A binder to this site on a MoaD family protein must cover exposed hydrophobic side chains that lie among acidic and basic ones. Burying the former is favorable, but stripping water from their charged neighbors is costly unless suitable partners take its place. All structures and binding effects described here are computed, and none has been measured.

The target sequence is MIEIRLKTILGIVNLVGGLKEQKVYIEQDARVFDLLEILVLKYGHEFKQKIFDDSMEINRGIAMFINGRNIYALDGLKTKLCLGDEFLIFPPVGGG

The starting nanobody is QVQLQESGGGLVQPGGSLRLSCAASGFTLKDYDLRWYRQAPGEEREFVAFIFYGGSLINYADSVKGRFTISRDNGKNTLYLQMNSLKPEDTAVYFCVAKEFDDRASWGQGTQVTVSS

The two are predicted to dock like this:
């Protein structure tokens, strides 16, 4: 298991227990979508609907960052997470 | 390259059951999100069911919840759809889909399911 730091802001904070920052423990070599699966299982339907549409595609306007870098500048959802990484989920802003 | 082949379709009476299978070749399913879609004549393709590559996260279209069960067997490199309590409205060609989250989707050829008395 490796420890990462999950950060959330705005409307996502209440969907993850009201925590702006929390430690999450994941498997060695886990990728971004492994983390998303863990979070959906832990926080349930309202979190799932914020991140994924009905066809389980990432909702438009959701941005995710590892250590300040957008994951789509890396390997997207297949980007591996490392011990001590900071993972930020940024919700859509504006209309939606 | 990536090839998906559905099987298990057929003609069944209302209330009956079918089990669809989707065998993959040219890749391993364990790294992919897997979906079933269906298409009735004259209609657009409709989402049916989703299973995450880890197997723990599953989602269904409202029209099939409680009647259909998606599953995967990574050891056999196969995706399944168990369809129970079938209705005439379930009549369609059913497609399996393997997708990386970012963009590349592979579609099977489809298998016909017909629910009719």
């Amino acid at each position: 298991m490796i420890e990462i730091r999950l950060k959330t802001i705005l409307g996502i904070v209440n969907l993850v227990g009201g925590l702006k920052e929390q430690k999450v423990y994941i498997e060695q070599d886990a990728r971004v979508f492994d983390l998303l699966e863990i979070l959906v299982l832990k926080y349930g339907h309202e979190f799932k609907q914020k991140i994924f549409d009905d066809s389980m595609e990432i909702n438009r306007g959701i941005a995710m960052f590892i250590n300040g870098r957008n994951i789509y500048a890396l390997d997207g959802l297949k980007t591996k997470l490392c011990l001590g990484d900071e993972f930020l989920i940024f919700p859509p802003v504006g209309g939606g | 390259q990536v090839q998906l082949q559905e099987s298990g379709g057929g003609l069944v009476q209302p209330g009956g059951s079918l089990r669809l299978s989707c065998a993959a070749s040219g890749f391993t399913l364990k790294d992919y999100d897997l979906r079933w879609y269906r298409q009735a004549p004259g209609e657009e393709r409709e989402f049916v069911a989703f299973i995450f590559y880890g197997g723990s996260l599953i989602n269904y279209a409202d029209s099939v919840k409680g009647r259909f069960t998606i599953s995967r067997d990574n050891g056999k490199n196969t995706l399944y759809l168990q369809m129970n309590s079938l209705k005439p409205e379930d009549t369609a060609v059913y497609f399996c889909v393997a997708k990386e989250f970012d963009d590349r989707a592979s579609w099977g050829q489809g298998t016909q399911v017909t629910v009719s008395s």

Residues are numbered sequentially along each chain, without an antibody numbering scheme. Initially, the nanobody's F52, Y53 and L57, in CDR2, lie against the target helix bearing F33, D34 and E37. Its R35, F47, F50, N59 and K99 meet the target loop from D54 to E57, while E100 and F101 reach toward the target's L77 and K78. Each candidate is compared with the parent sequence, the best design up to that point, and all changes are in the binder.

D31S with F50H, applied to this binder, yields a looser predicted binder of the target. In the parent, D31 in CDR1 has no persistent contact, and F50 in CDR2 rests on the target's M56. The candidate cannot be placed reliably, so its contacts are unknown. Polar histidine may suit methionine poorly, but the two changes cannot be separated.

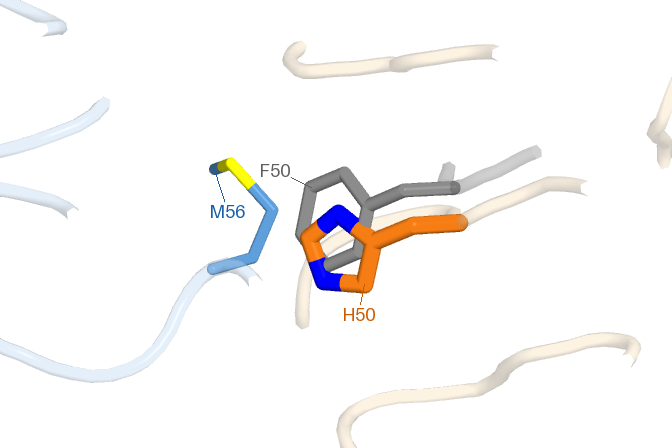
F50H beside the target's M56, with the old side chain gray, the new one orange and target residues blue. Dashes in these pictures mark polar contacts in a single prediction; the discussion ignores those that don't recur across predictions.

E100Y greatly improves predicted binding and is carried forward. The CDR3 glutamate forms a salt bridge with the target's K78, whereas tyrosine only grazes K78 and R31. However, the binder's D102 now packs against the target's Y72 and hydrogen-bonds to it and to the L77 backbone. The benefit may therefore come from a better-seated loop.

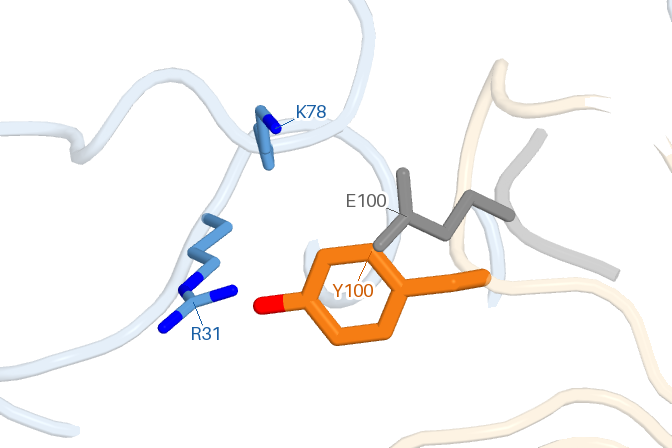
E100Y with the target's R31 and K78.

Predicted affinity for the S56R variant goes up, and it becomes the parent sequence. Serine in CDR2 bonds to the target's E37 through its backbone. Arginine forms a salt bridge with E37 and lies along both E37 and L41, plausibly because a long aliphatic stem with a cationic tip suits this mixed surface.

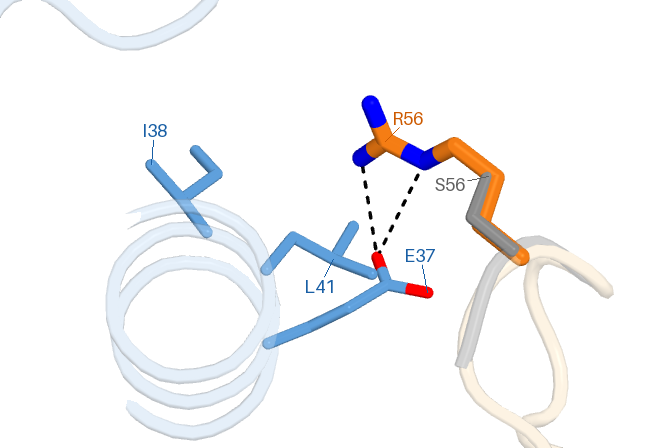
S56R with the target's E37, I38 and L41.

Y53N yields a much looser binder in the prediction. Tyrosine packs on the target's F33 and hydrogen-bonds to D34, while asparagine scarcely reaches R31 and D34. The shorter amide apparently replaces neither function, and new contacts elsewhere, including a salt bridge from the binder's D103 to the target's K78, do not compensate.

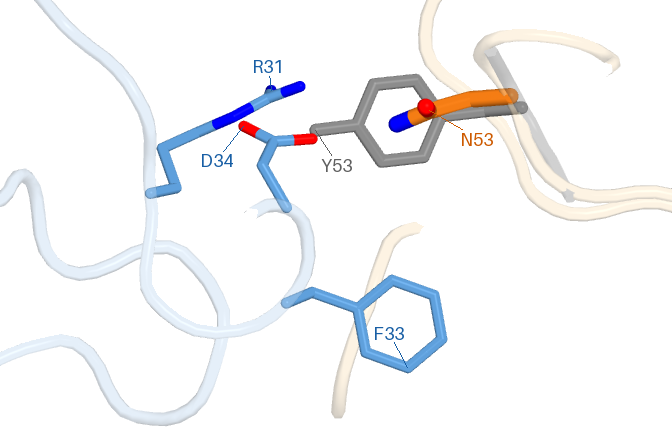
Y53N with the target's R31, F33 and D34.

D33N improves modelled binding and is retained. Either side chain at this CDR1 position packs against the target's F33, and the binder's Y53 now also packs on the target's D34. Removing a charge beside an aromatic ring, on a helix that is itself acidic, may lower the cost of burial.

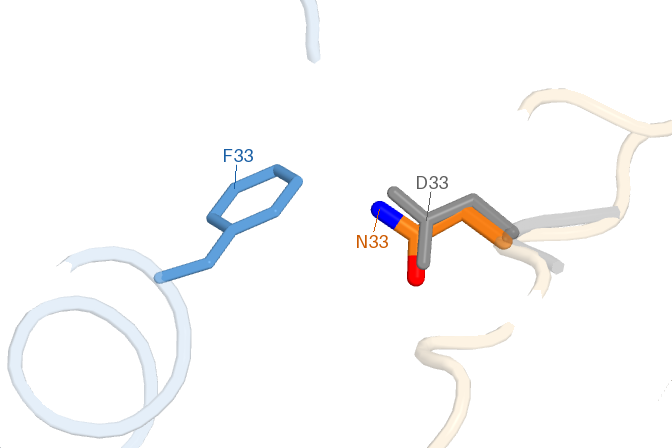
D33N beside the target's F33.

Predicted affinity for the N59I variant falls sharply. Asparagine in CDR2 hydrogen-bonds to the target's K48 and D54 backbone while touching M56. Isoleucine packs on K48 and M56 but cannot make these bonds, which likely leaves polar groups unsatisfied. The binder's F47 and R56 also lose packing.

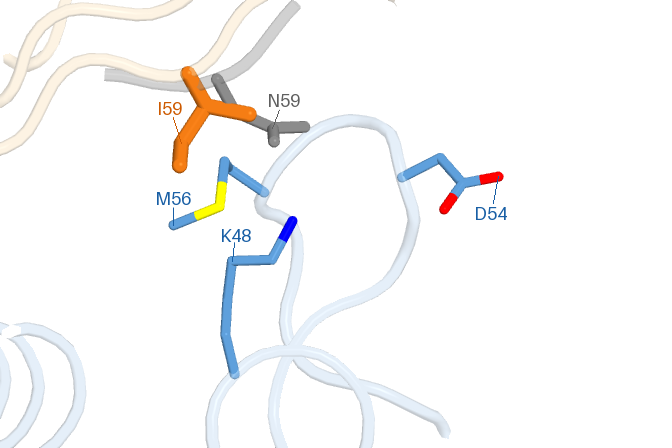
N59I with the target's K48, D54 and M56.

Y53F is expected to yield a much looser binder. Phenylalanine still touches the target's D34, but the hydrogen bond to it and the packing on F33 disappear, as does the salt bridge between the binder's R56 and the target's E37. Since only a hydroxyl is removed, that group probably holds the ring in position.

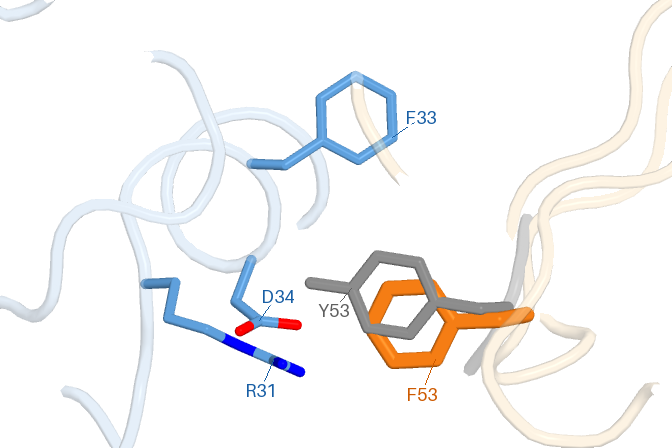
Y53F with the target's R31, F33 and D34.

F50L greatly weakens predicted binding. Leucine, like phenylalanine, packs on the target's M56, but the binder's R35 loses its bond to the M56 backbone, and its Y53 and D102 lose packing. A flat aromatic face may support methionine, and thus the surrounding loop, better than a branched chain does.

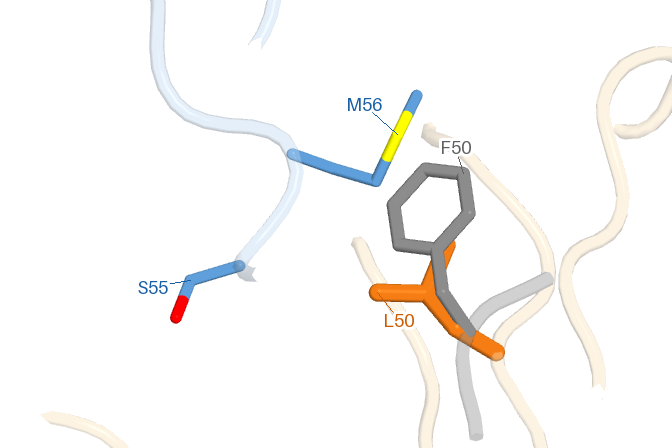
F50L with the target's S55 and M56.

Computed affinity for the variant combining R56V and F101G drops steeply. Valine keeps contact with the target's L41 but gives up E37. In CDR3, phenylalanine spans the target's R31, F33, L77 and K78, whereas glycine merely brushes K78. Either loss could account for the result.

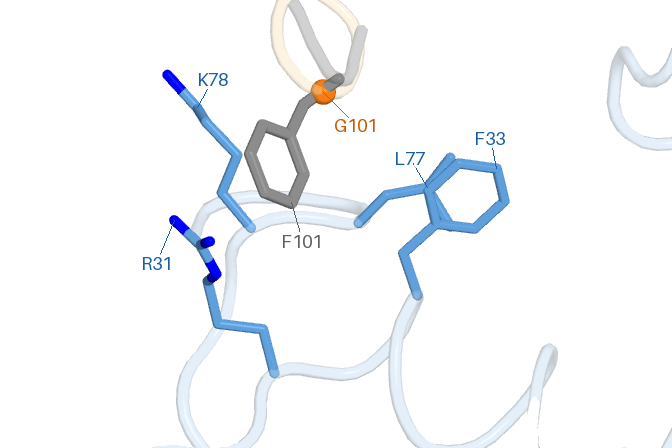
F101G with the target's R31, F33, L77 and K78.

G55D yields a far looser binder in the model. Neither residue at this CDR2 position makes lasting contact, yet the binder's Y53 stops packing on the target's F33 and D34. The loop may need glycine's backbone freedom, or the acidic helix may repel the added carboxylate.

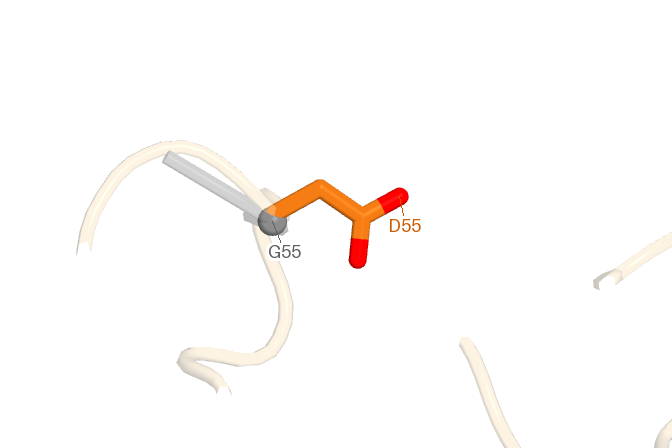
G55D, with no target residue close enough to be drawn.

F52R strongly weakens predicted binding. Arginine keeps phenylalanine's packing on the target's F33 and E37 and adds salt bridges to D34 and E37, but the binder's Y53, R56 and L57 all lose packing. The new ion pairs apparently cannot repay the desolvation of a charge and the disturbance of its neighbors.

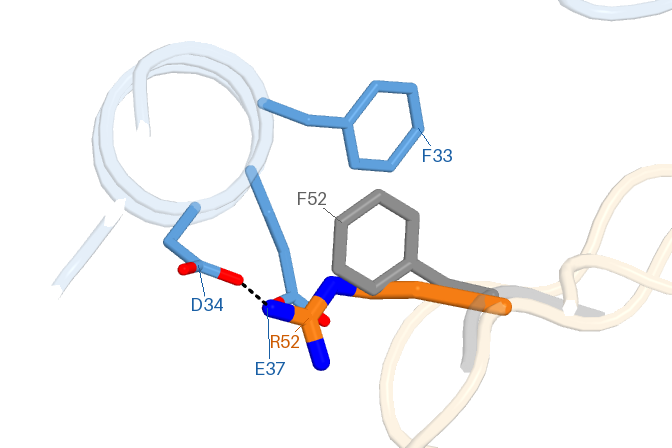
F52R with the target's F33, D34 and E37.

Predicted affinity for the variant combining G54S and D103E goes up, and both changes are kept. Serine in CDR2 hydrogen-bonds to the target's E37, where glycine had no stable contact, while position 103 in CDR3 still only skims the target's K78. The binder's D31 gains a salt bridge to the target's R31, although the binder's N33 loses its packing and L57 its backbone bond. The serine bond is a plausible contributor, but neither change is tested alone.

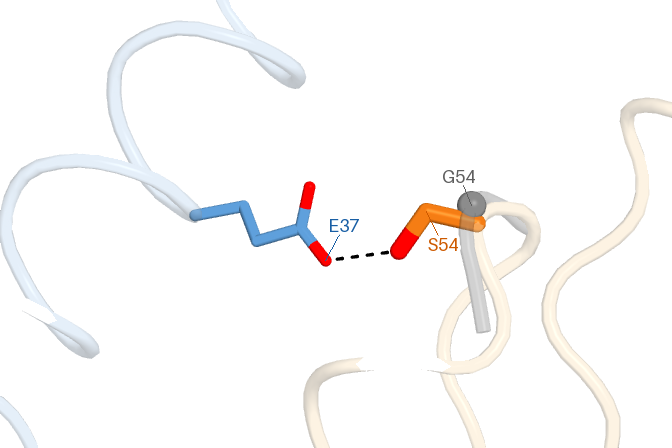
G54S beside the target's E37.

F52L yields a looser predicted binder. Leucine touches the same target residues, F33 and E37, while the binder's L57 loses its packing on E37. The contacts explain little here, though the smaller, nonplanar side chain may fill the space less well.

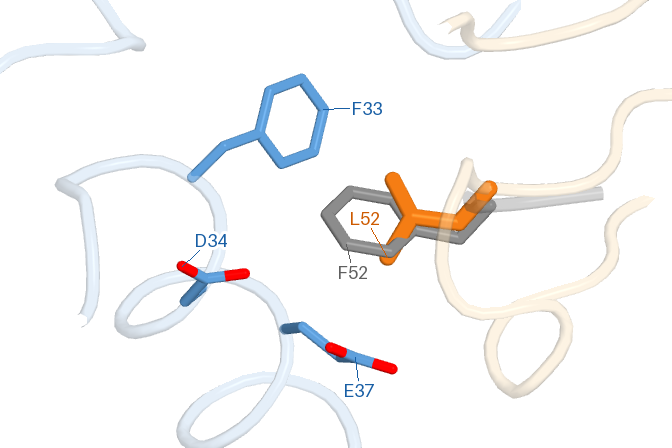
F52L with the target's F33, D34 and E37.

R56P with K99R weakens computed binding. Proline trades the salt bridge to the target's E37 for packing on L41, while arginine in CDR3 preserves lysine's salt bridge to the target's E57 without its packing. The binder's S54 switches from the target's E37 to D34, among other shifts. Losing the E37 pairing may matter, but the cost cannot be assigned to either change.

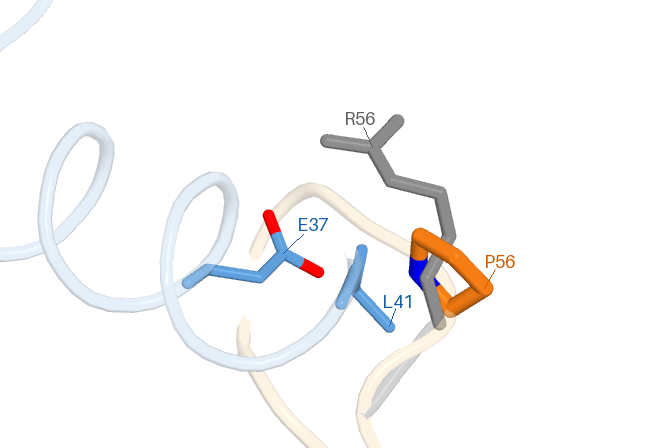
R56P with the target's E37 and L41.

Predicted affinity for the F101E variant goes down substantially. Glutamate still lies against the target's F33, L77 and K78, and adds a salt bridge to R31 and a bond to the K78 backbone. The binder's Y53 and D102, however, each lose a hydrogen bond. A carboxylate is probably a poor cover for this partly hydrophobic patch.

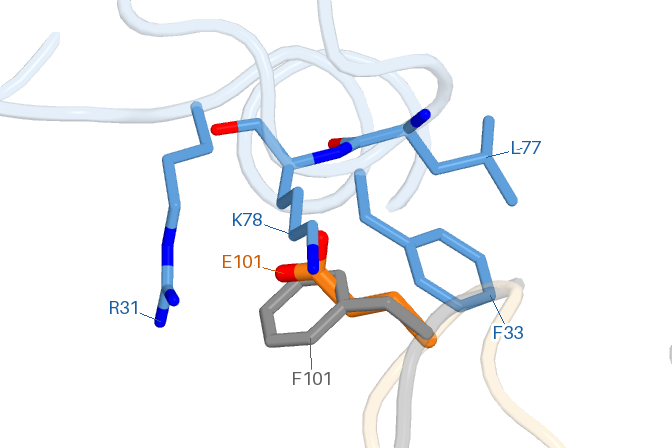
F101E with the target's R31, F33, L77 and K78.

F101L is predicted to yield a much looser binder. Leucine retains the target's F33, L77 and K78 but not R31, and the binder's D31 salt bridge and D102 packing on the target's Y72 are lost. Taken with the glutamate result, this suggests that the position needs the breadth of a ring as well as hydrophobicity.

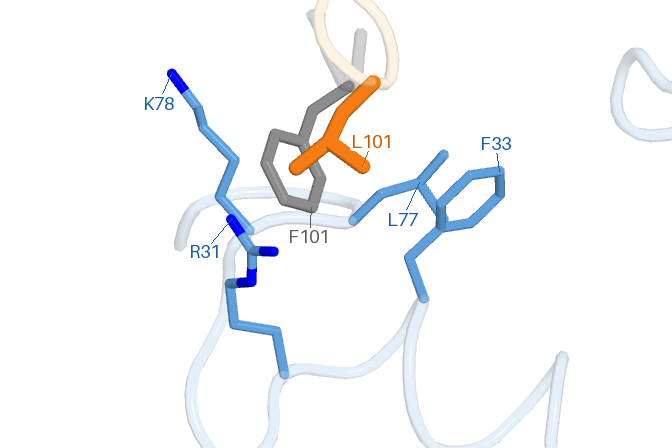
F101L with the target's R31, F33, L77 and K78.

Y53E severely weakens modelled binding. Tyrosine's packing on the target's F33 and D34, and its hydrogen bonds to D34, give way to a salt bridge with R31, which the binder's D31 no longer engages. One ion pair thus replaces another, seemingly leaving nothing to offset the missing ring and hydroxyl.

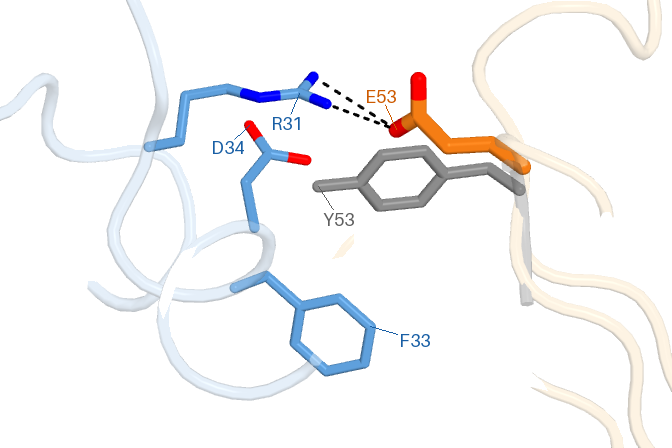
Y53E with the target's R31, F33 and D34.

Predicted affinity for the F52W variant goes down. Tryptophan keeps the target's F33 and E37 and extends to the target's own F52 and M56, but the binder's Y53, R56 and L57 each give up a packing contact. The larger ring may crowd them, so phenylalanine appears to fit better than any replacement tried.

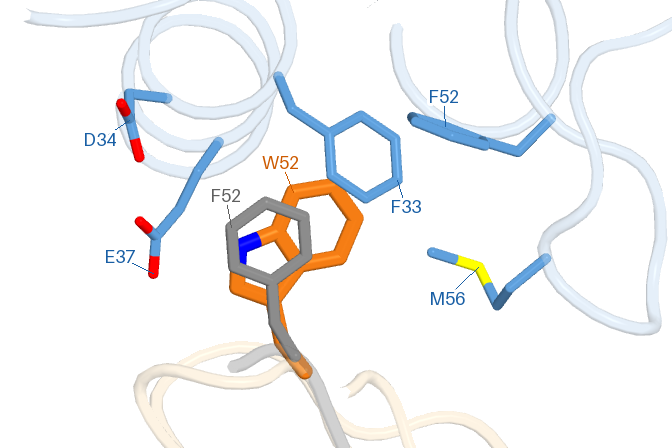
F52W with the target's F33, D34, E37, F52 and M56.

The best design carries D33N, G54S, S56R, E100Y and D103E. It is predicted to bind far better than the starting nanobody, with a confidently modelled interface.

Its sequence is QVQLQESGGGLVQPGGSLRLSCAASGFTLKDYNLRWYRQAPGEEREFVAFIFYSGRLINYADSVKGRFTISRDNGKNTLYLQMNSLKPEDTAVYFCVAKYFDERASWGQGTQVTVSS

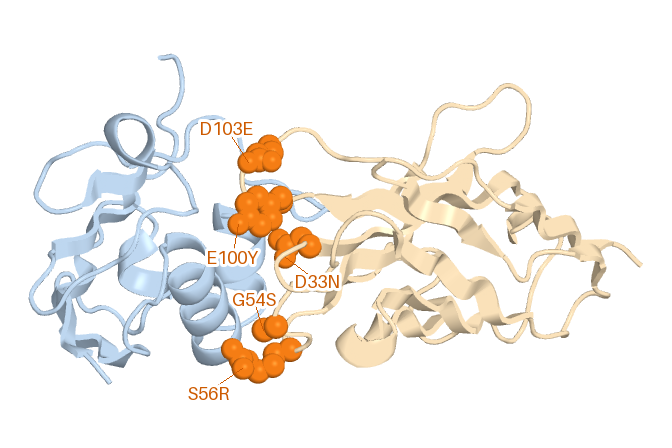
The final complex, with the target pale blue, the binder pale orange and side chains that differ from the start as orange spheres.

The predictions favor an aromatic core on the binder: F50 against the target's M56, F52 against F33 and E37, Y53 with its hydroxyl available to D34, and F101 across R31, F33, L77 and K78. Around this core they favor neutral asparagine at binder position 33, glycine at 55, arginine at 56 for the target's E37, and asparagine at 59 for its K48 and D54 backbone. Tyrosine is preferred to glutamate at 100, with D102 engaging the target's Y72 and L77, and S54 and E103 are supported only as a pair. The binder's R35 and K99 pair with the target's E57 in both the starting and best designs, though neither is tested alone. The changes to avoid are resizing the core rings, removing the hydrogen-bonding groups at 53 and 59, and exchanging a ring for a charge, which lowers predicted affinity even when a new salt bridge forms.